# Fitting a minibinder to a strand and helix of cbl

A glutamine sits at the end of a strand in the HTH-type transcriptional regulator cbl, offering a polar side chain beside a patch of leucines. This surface is the target of an 85-residue minibinder.

Target sequence: MELYQLKTFVAIAKEGSLTRAAERVFTSAPAVSAQLKALEDELGVKLFERTPRGMVPTQAGRSLLEEAERTLASAMRMRSAAEQLRGAAQGVVRFGTVVDPVALRLGEVLVKLAERHPQVTLQLRQGLSFETLAAVQRGELDCAYALSDSEQVEGMELLRLVPVELVVTLPLPLSEAHPGLTLDELTRLPWVGTPPSCILRTHLEKLFAGAGRDYRQGRTADSESAVRSMVASGMGAGLLRLDQAEQGERNGELAIWNGWRSRTWLCWLAAEGRHASAVEAVRSAVLETWT

Starting binder: SDEDKIEREFEAIVVGPPRKIKNLLDALLKLNEEYGFEMTITFARSDNPDDPPGDLRMYIIVTYYQNENPDLYDLVEEAIDRIMN

Predicted complex (target, then binder):
């Protein structure tokens, strides 16, 4: 039994799809299928059923998933202990990032890391904040940036780096047609949203709740830059980070509606407790960049 | 469709001053945001005595599906050429 087989097992359980699991573990769907088969043969049980809707865990699969996650976490602790005995920061850090990595100053972090800890390898994986949090909790990522409203997350070290302001933006024609737009009128306009897992969606729901309404999903952007593009092309109002909204306004693409602001935080997160020296090197580089 | 999924891998080693390496990283991260590929990056000081002091080595692996991103190889190469040359 090999650790990569357990990682494949966990990825399939999370994704429900051999193809999506293969993307998460950086291999092909045939390779993931073969790794799963080899693991099932060794354990003498089926872990999944293949259905028209995807891969569904068996009862044995659900039972063994917890054991697989504990085994992976224990292997991670062993690597951490070995690195501390050596005293030099080295190894692979799997860093989850969210959209707009330039605004997250990841390039500055990497330059600092390369200068001070040249034996550290960084593996980047982009995702939505809730997906990266779960991946860190499962040991699939070592650390991540996330936008979060939380001050604490059980089992995690969460470092708030900076506040991030969110604002409402409008297509220019819509803004010009509605001087003095009220919150009630705003929520009746067409909207561009984000998937439910995105922090922007959480804040959009808060905006609508403040007007006594439920946000109903309609037009959906897959990224913040897609929200900006869709607002600029006239598809509806949308939430953006203040820095993105200001850039769009300067470029004559959209208007900011000044009747509402909300705040979230850019955070760095990792599993609580003692870090591998390579993860500690990344943590230090992030803190230095943002202080 | 699944029959059109061809996985491609791009590898490159890039050596240069920290400012250019940062700019290249920023460009690759922006491409990643737009096109949704997977990327592994390794950094080290250059170990080639012929390289200027302080140069960084950046090893890049990009994995993507050809049918989803048919031009990505050329876009990555173009970014490298533009920023490092």
């Amino acid at each position: 039994m090999e650790l990569y087989q357990l990682k494949t097992f966990v990825a399939i359980a999370k994704e429900g799809s051999l193809t999506r699991a293969a993307e998460r573990v950086f291999t092909s769907a045939p390779a993931v299928s073969a790794q799963l088969k080899a693991l099932e043969d060794e354990l003498g049980v089926k872990l999944f059923e293949r259905t028209p809707r995807g891969m569904v865990p068996t009862q044995a699969g659900r039972s063994l998933l917890e054991e697989a996650e504990r085994t992976l976490a224990s292997a991670m602790r062993m690597r951490s202990a070995a690195e501390q005995l050596r005293g030099a920061a080295q190894g692979v850090v799997r860093f989850g990032t969210v959209v707009d990595p330039v605004a997250l100053r990841l390039g500055e972090v990497l330059v600092k890391l390369a200068e001070r800890h040249p034996q550290v390898t960084l593996q980047l994986r982009q995702g939505l904040s809730f997906e990266t949090l779960a991946a860190v909790q499962r040991g699939e990522l070592d650390c991540a940036y996330a936008l979060s409203d939380s001050e604490q997350v059980e089992g995690m070290e969460l470092l708030r780096l900076v506040p991030v302001e969110l604002v409402v933006t409008l297509p220019l024609p819509l803004s010009e047609a509605h001087p003095g737009l009220t919150l009630d009128e705003l929520t009746r306009l067409p909207w561009v949203g984000t998937p439910p897992s995105c922090i922007l969606r959480t804040h959009l729901e808060k905006l609508f709740a403040g007007a006594g309404r439920d946000y109903r999903q309609g037009r959906t952007a897959d990224s913040e830059s897609a929200v900006r593009s869709m607002v600029a092309s006239g598809m509806g109002a949308g939430l953006l980070r203040l820095d993105q909204a200001e850039q769009g306004e300067r470029n004559g693409e959209l208007a900011i509606w000044n009747g509402w602001r909300s705040r979230t935080w850019l955070c760095w997160l990792a599993a609580e407790g003692r870090h591998a020296s390579a993860v500690e090197a990344v943590r230090s580089a992030v803190l230095e960049t943002w202080t | 469709s699944d029959e059109d999924k061809i996985e491609r891998e791009f590898e490159a080693i890039v050596v240069g001053p920290p400012r250019k390496i940062k700019n290249l990283l920023d460009a690759l991260l922006k491409l990643n945001e737009e096109y949704g590929f997977e990327m592994t990056i390794t950094f080290a000081r250059s170990d080639n005595p012929d390289d200027p002091p302080g140069d960084l080595r950046m090893y890049i692996i990009v994995t993507y599906y050809q049918n989803e991103n048919p031009d990505l190889y050329d876009l990555v190469e173009e970014a490298i050429d533009r920023i490092m040359n």

However reasonable they look, the structures and binding effects here are computed, not measured.

The glutamine is Q126, and every residue numbered above 85 likewise belongs to the target. The binder's first helix lies against target residues from V99 to V111, while its second strand meets T121 and Q123. Each step mutates the parent sequence, meaning the best binder so far, and is compared with it.

## The first helix and the neighboring strand

Step 1 is K22E+N32L. In the binder's helix, K22 rests on target G107 and V111, while N32 grazes Q126. Predicted affinity is essentially unchanged, so the parent sequence stays. E22 retains only G107 and L32 finds no lasting partner, suggesting that the lost contacts contribute little here.

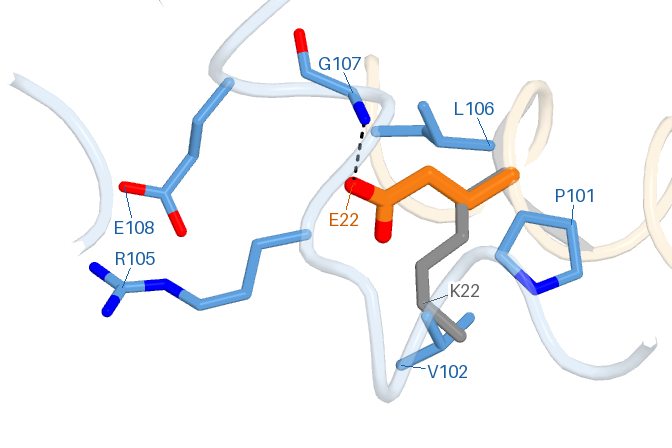
K22E is shown near target L106, G107 and E108, with the old side chain gray, the new one orange and target residues blue. Throughout, dashed lines are the polar contacts of just the one model drawn; only those that persist from model to model count as bonds in the text.

Step 2 combines I21L+E33A+I41Q. Helix residue I21 has no steady contact, and strand residue I41 skims target T121 through L124. E33 touches V99 and hydrogen-bonds to the backbone of D100, close to that residue's negative charge.

The combination is expected to enhance affinity greatly and becomes the parent sequence. The binder shifts, pairing the backbones of Q41 and M39 with target L124 and Q126, respectively. Q41 also hydrogen-bonds to Q126, and binder P18 and L29 gain packing, while L21 and A33 make only glancing contact. Strand pairing and relief of charge repulsion are plausible causes, but no mutation can be credited alone.

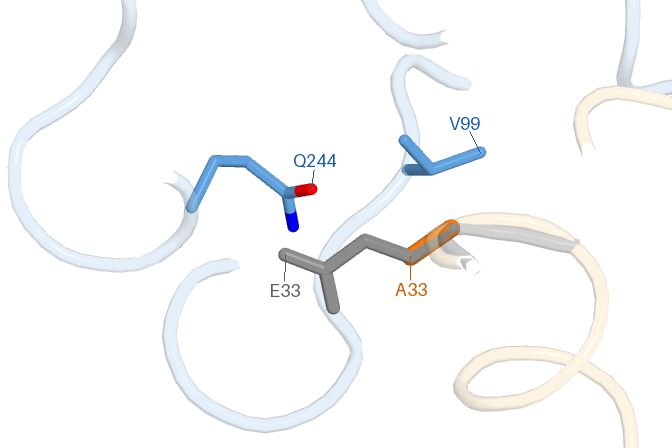
E33A is shown with target V99 and Q244.

Step 3 tests D26E+Q41E+L56E. Helix residue D26 brushes target P101 and G107, Q41 bonds to L124 and Q126, and L56, in the third strand, covers L110 and A114. These mutations are predicted to destabilize the complex severely and are dropped. E26 still brushes G107 and E41 keeps the hydrogen bonds, but E56 loses L110. Placing carboxylates near a hydrophobic surface may be costly, although the blame cannot be apportioned.

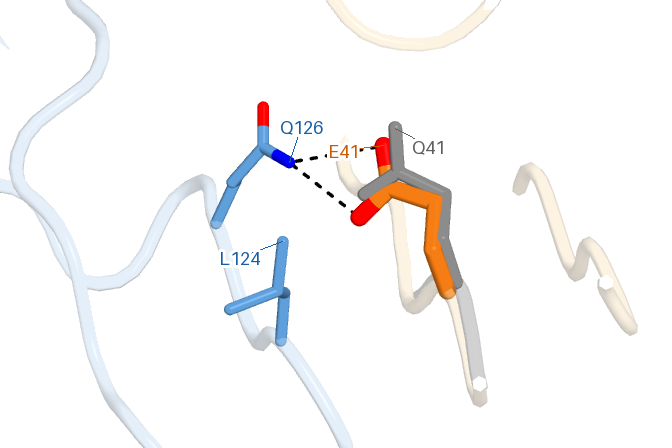
Q41E appears beside target L124 and Q126.

## The target's L110 and A114

Step 4, L56N, changes only the binder leucine lying against target L110 and A114. It is expected to reduce affinity, so leucine stays. N56 loses L110 and scarcely reaches A114. Both polar replacements give up L110, which suggests that this spot prefers a hydrophobic side chain.

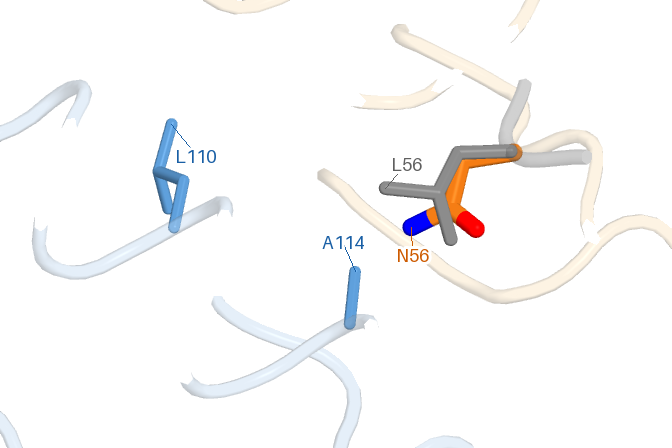
L56N is shown with target L110 and A114.

## The helix face near Q126

In step 5, L29S replaces a helix leucine nestled against target P101, L106 and Q126. The mutation is predicted to stabilize the complex and joins the parent sequence. S29 keeps P101 and hydrogen-bonds to Q126. A small hydroxyl group probably suits the glutamine's polar amide better than a bulky hydrocarbon does.

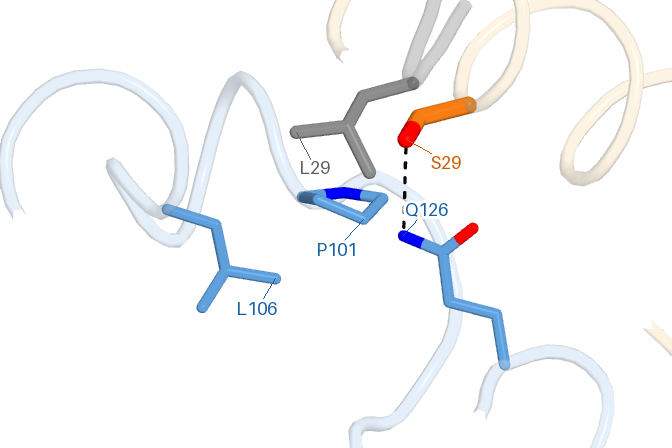
L29S is shown among target P101, L106 and Q126.

Step 6, S29K, exchanges that serine, with its P101 contact and Q126 bond, for lysine. A sharp reduction in affinity is expected, and serine remains. The variant cannot be placed reliably on the target, so its contacts are unknown. A long, charged side chain may simply be hard to accommodate here.

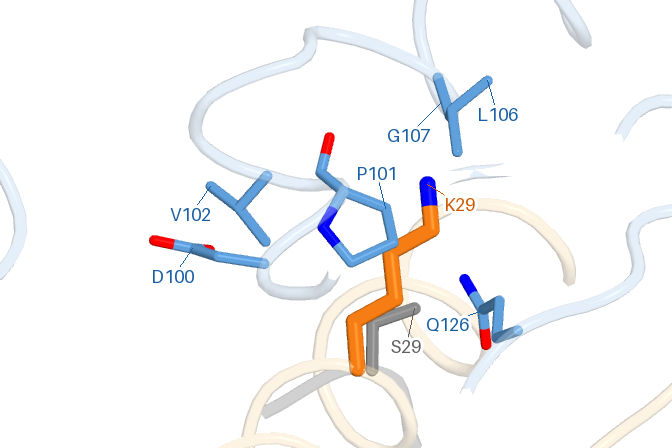
S29K is overlaid on the earlier design's pose near target P101, L106 and Q126.

Step 7 is N32Y, at a helix position that lightly touches target V99, Q126 and G127. The complex is predicted to be about as stable as before, and the parent sequence stands. Y32 lies against Q126 and G127 and bonds to the G127 backbone. Elsewhere, binder I13 meets target T27 and S28, and binder D47 forms a salt bridge with target K7. The contacts do not explain why these additions bring no gain.

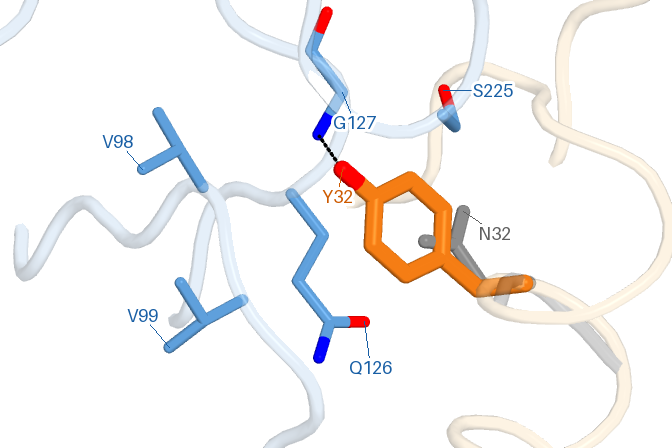
N32Y appears with target V99, Q126 and G127.

Step 8 shrinks the same loosely engaged asparagine with N32S. Expected affinity holds level, and N32 is retained. S32 just reaches target G127 and S225. Since large and small residues fare alike, this position seems tolerant.

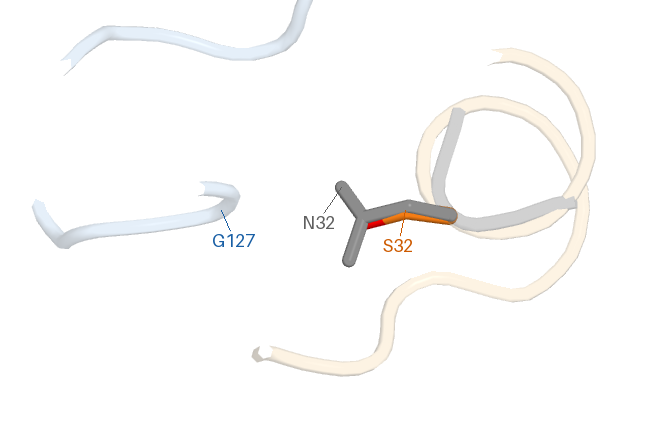
N32S is shown beside target G127.

## Along the helix and out to P118

Step 9 makes R19K+L25Q+A33G in the helix. R19 touches target V111 and forms a salt bridge with E115, L25 sits against L106 and L124, and A33 grazes V99 and D100.

Together they are predicted to destabilize the complex, and none is kept. K19 has no steady partner, Q25 meets L106 and G107 and bonds to Q126, and G33 makes only faint contacts. Binder P18 also loses A114. The missing salt bridge, poorer hydrophobic packing or glycine's tendency to loosen helices could each contribute.

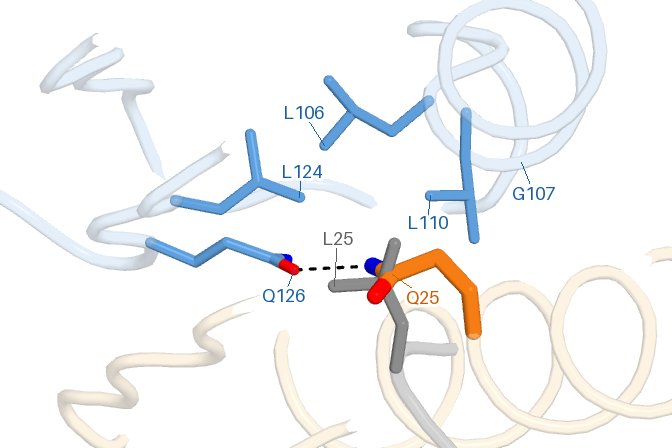
L25Q is shown among target L106, G107, L124 and Q126.

Step 10, R45V, alters a second-strand residue that leans on target P118. The mutation is expected to reduce affinity and is set aside. V45 still touches P118, but binder P18 again parts from A114. The shorter side chain may subtly change how the binder sits, though the local contact offers no explanation.

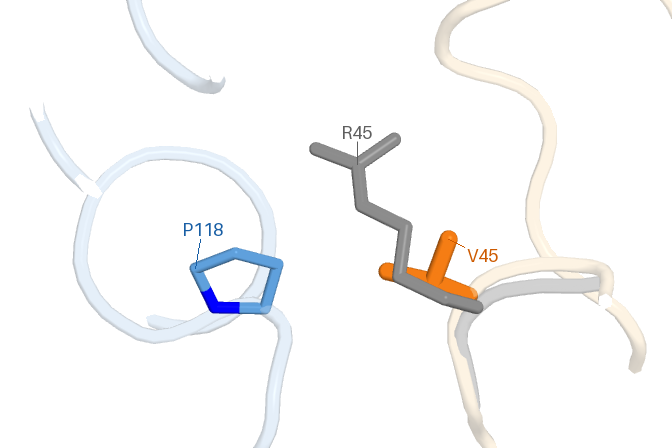
R45V appears next to target P118.

Step 11 pairs D26P+F37L. D26 now rests on target V102, while loop residue F37 skims Q126 and G127. No appreciable change in stability is predicted, leaving the parent sequence in place. P26 contacts P101 and V102, and L37 has no steady contact. Binder P18 gains V111 as K22 loses it, and L25 gains P101, so gains and losses may cancel.

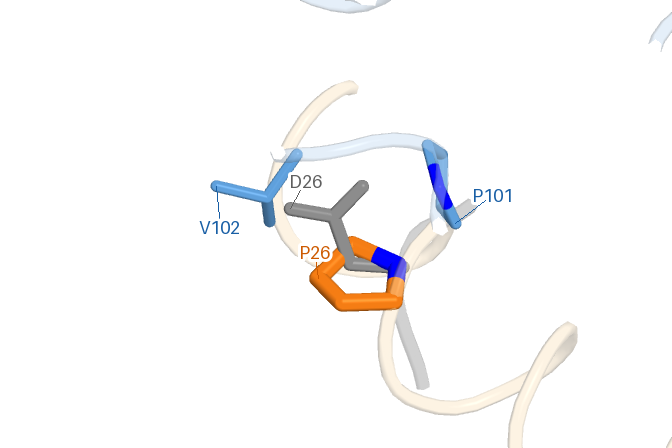
D26P is shown with target P101 and V102.

## The paired strands

Step 12 introduces T40I+Y59H. In the second strand, T40 contacts target Q123, while Y59 in the third has no steady target partner. The pair is expected to enhance affinity and is carried forward. I40 spans Q123 and R125, and H59 remains unengaged. Isoleucine suits strands and may cover the nonpolar stems of those target side chains, but an indirect contribution from H59 cannot be excluded.

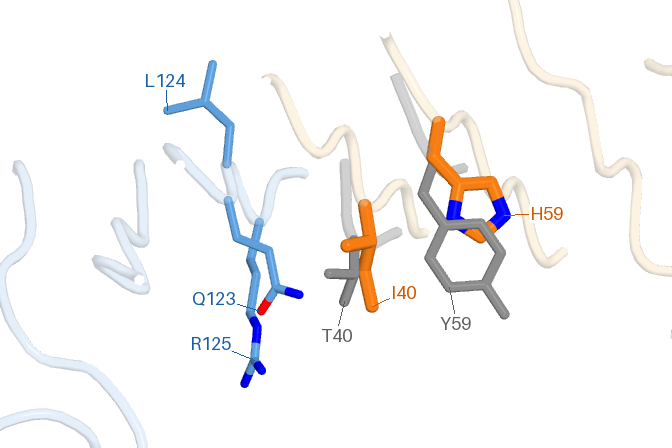
T40I+Y59H is shown with target Q123, L124 and R125.

Step 13 is E34Q+F43Y. Helix residue E34 lies near the like-charged target E253. Strand residue F43 presses on L110 and L124 and shares a backbone hydrogen bond with L122. Predicted affinity stays about the same, and neither mutation is adopted. Q34 contacts R228 and bonds to N251 and E253. Y43 keeps L110 and the backbone bond but loses L124, and binder R19 leaves V111. Better polar contacts may be offset by poorer packing.

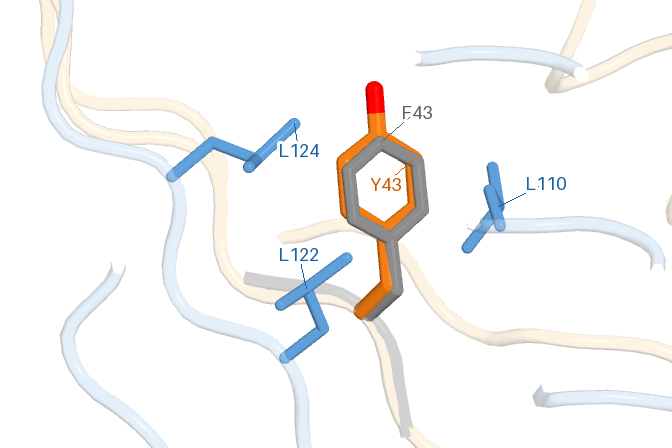
F43Y appears with target L110, L122 and L124.

Step 14 applies Q41F+F43M+A44T along the second strand. Q41 bonds to target L124 and Q126, F43 engages L110, L122 and L124, and A44 rests on T121.

The set is predicted to destabilize the complex greatly and is rejected. F41 keeps its backbone bond and lies against L124 but loses Q126, M43 retains only L110, and T44 hardly reaches T121. The binder shifts, pulling P18 off A114 and both R19 and K22 off V111. Disturbing the strand apparently unseats the helix too, though no single mutation can be blamed.

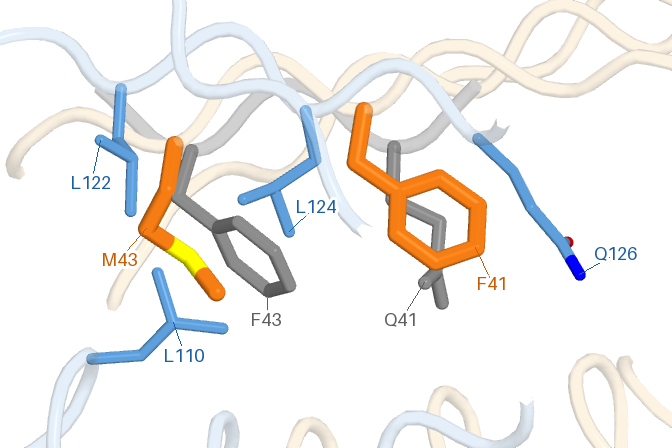
Q41F+F43M is shown with target L110, L122, L124 and Q126.

## The whole interface

The best design is the parent sequence established in step 12. It carries I21L+L29S+E33A+T40I+I41Q+Y59H and is predicted to form a far more stable complex than the starting binder, with a confidently modelled interface.

Final binder: SDEDKIEREFEAIVVGPPRKLKNLLDALSKLNAEYGFEMIQTFARSDNPDDPPGDLRMHIIVTYYQNENPDLYDLVEEAIDRIMN

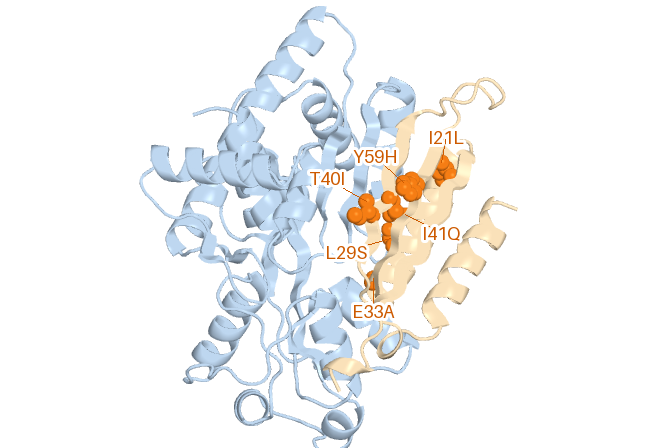
The final complex shows the target in pale blue and the binder in pale orange, with side chains that differ from the start as orange spheres.

The predictions favor a binder strand that pairs its backbone at M39, Q41 and F43 with target Q126, L124 and L122. Around Q126 they favor neutral hydrogen-bonding partners, namely a small serine at binder position 29 and glutamine at 41. Hydrophobic binder residues L25, F43 and L56 cover the target patch of L106, L110, A114 and L124, and arginine is preferred to valine at 45. Arginine at 19, alanine at 33 and isoleucine at 40 also belong to the favored design, though each is tested only in combination.

The clearest things to avoid are lysine at binder position 29 and a polar residue at 56. The combined mutations also caution against an acid near target D100 and against replacing Q41 and F43 together. Extra contacts from binder position 32 bring no predicted benefit.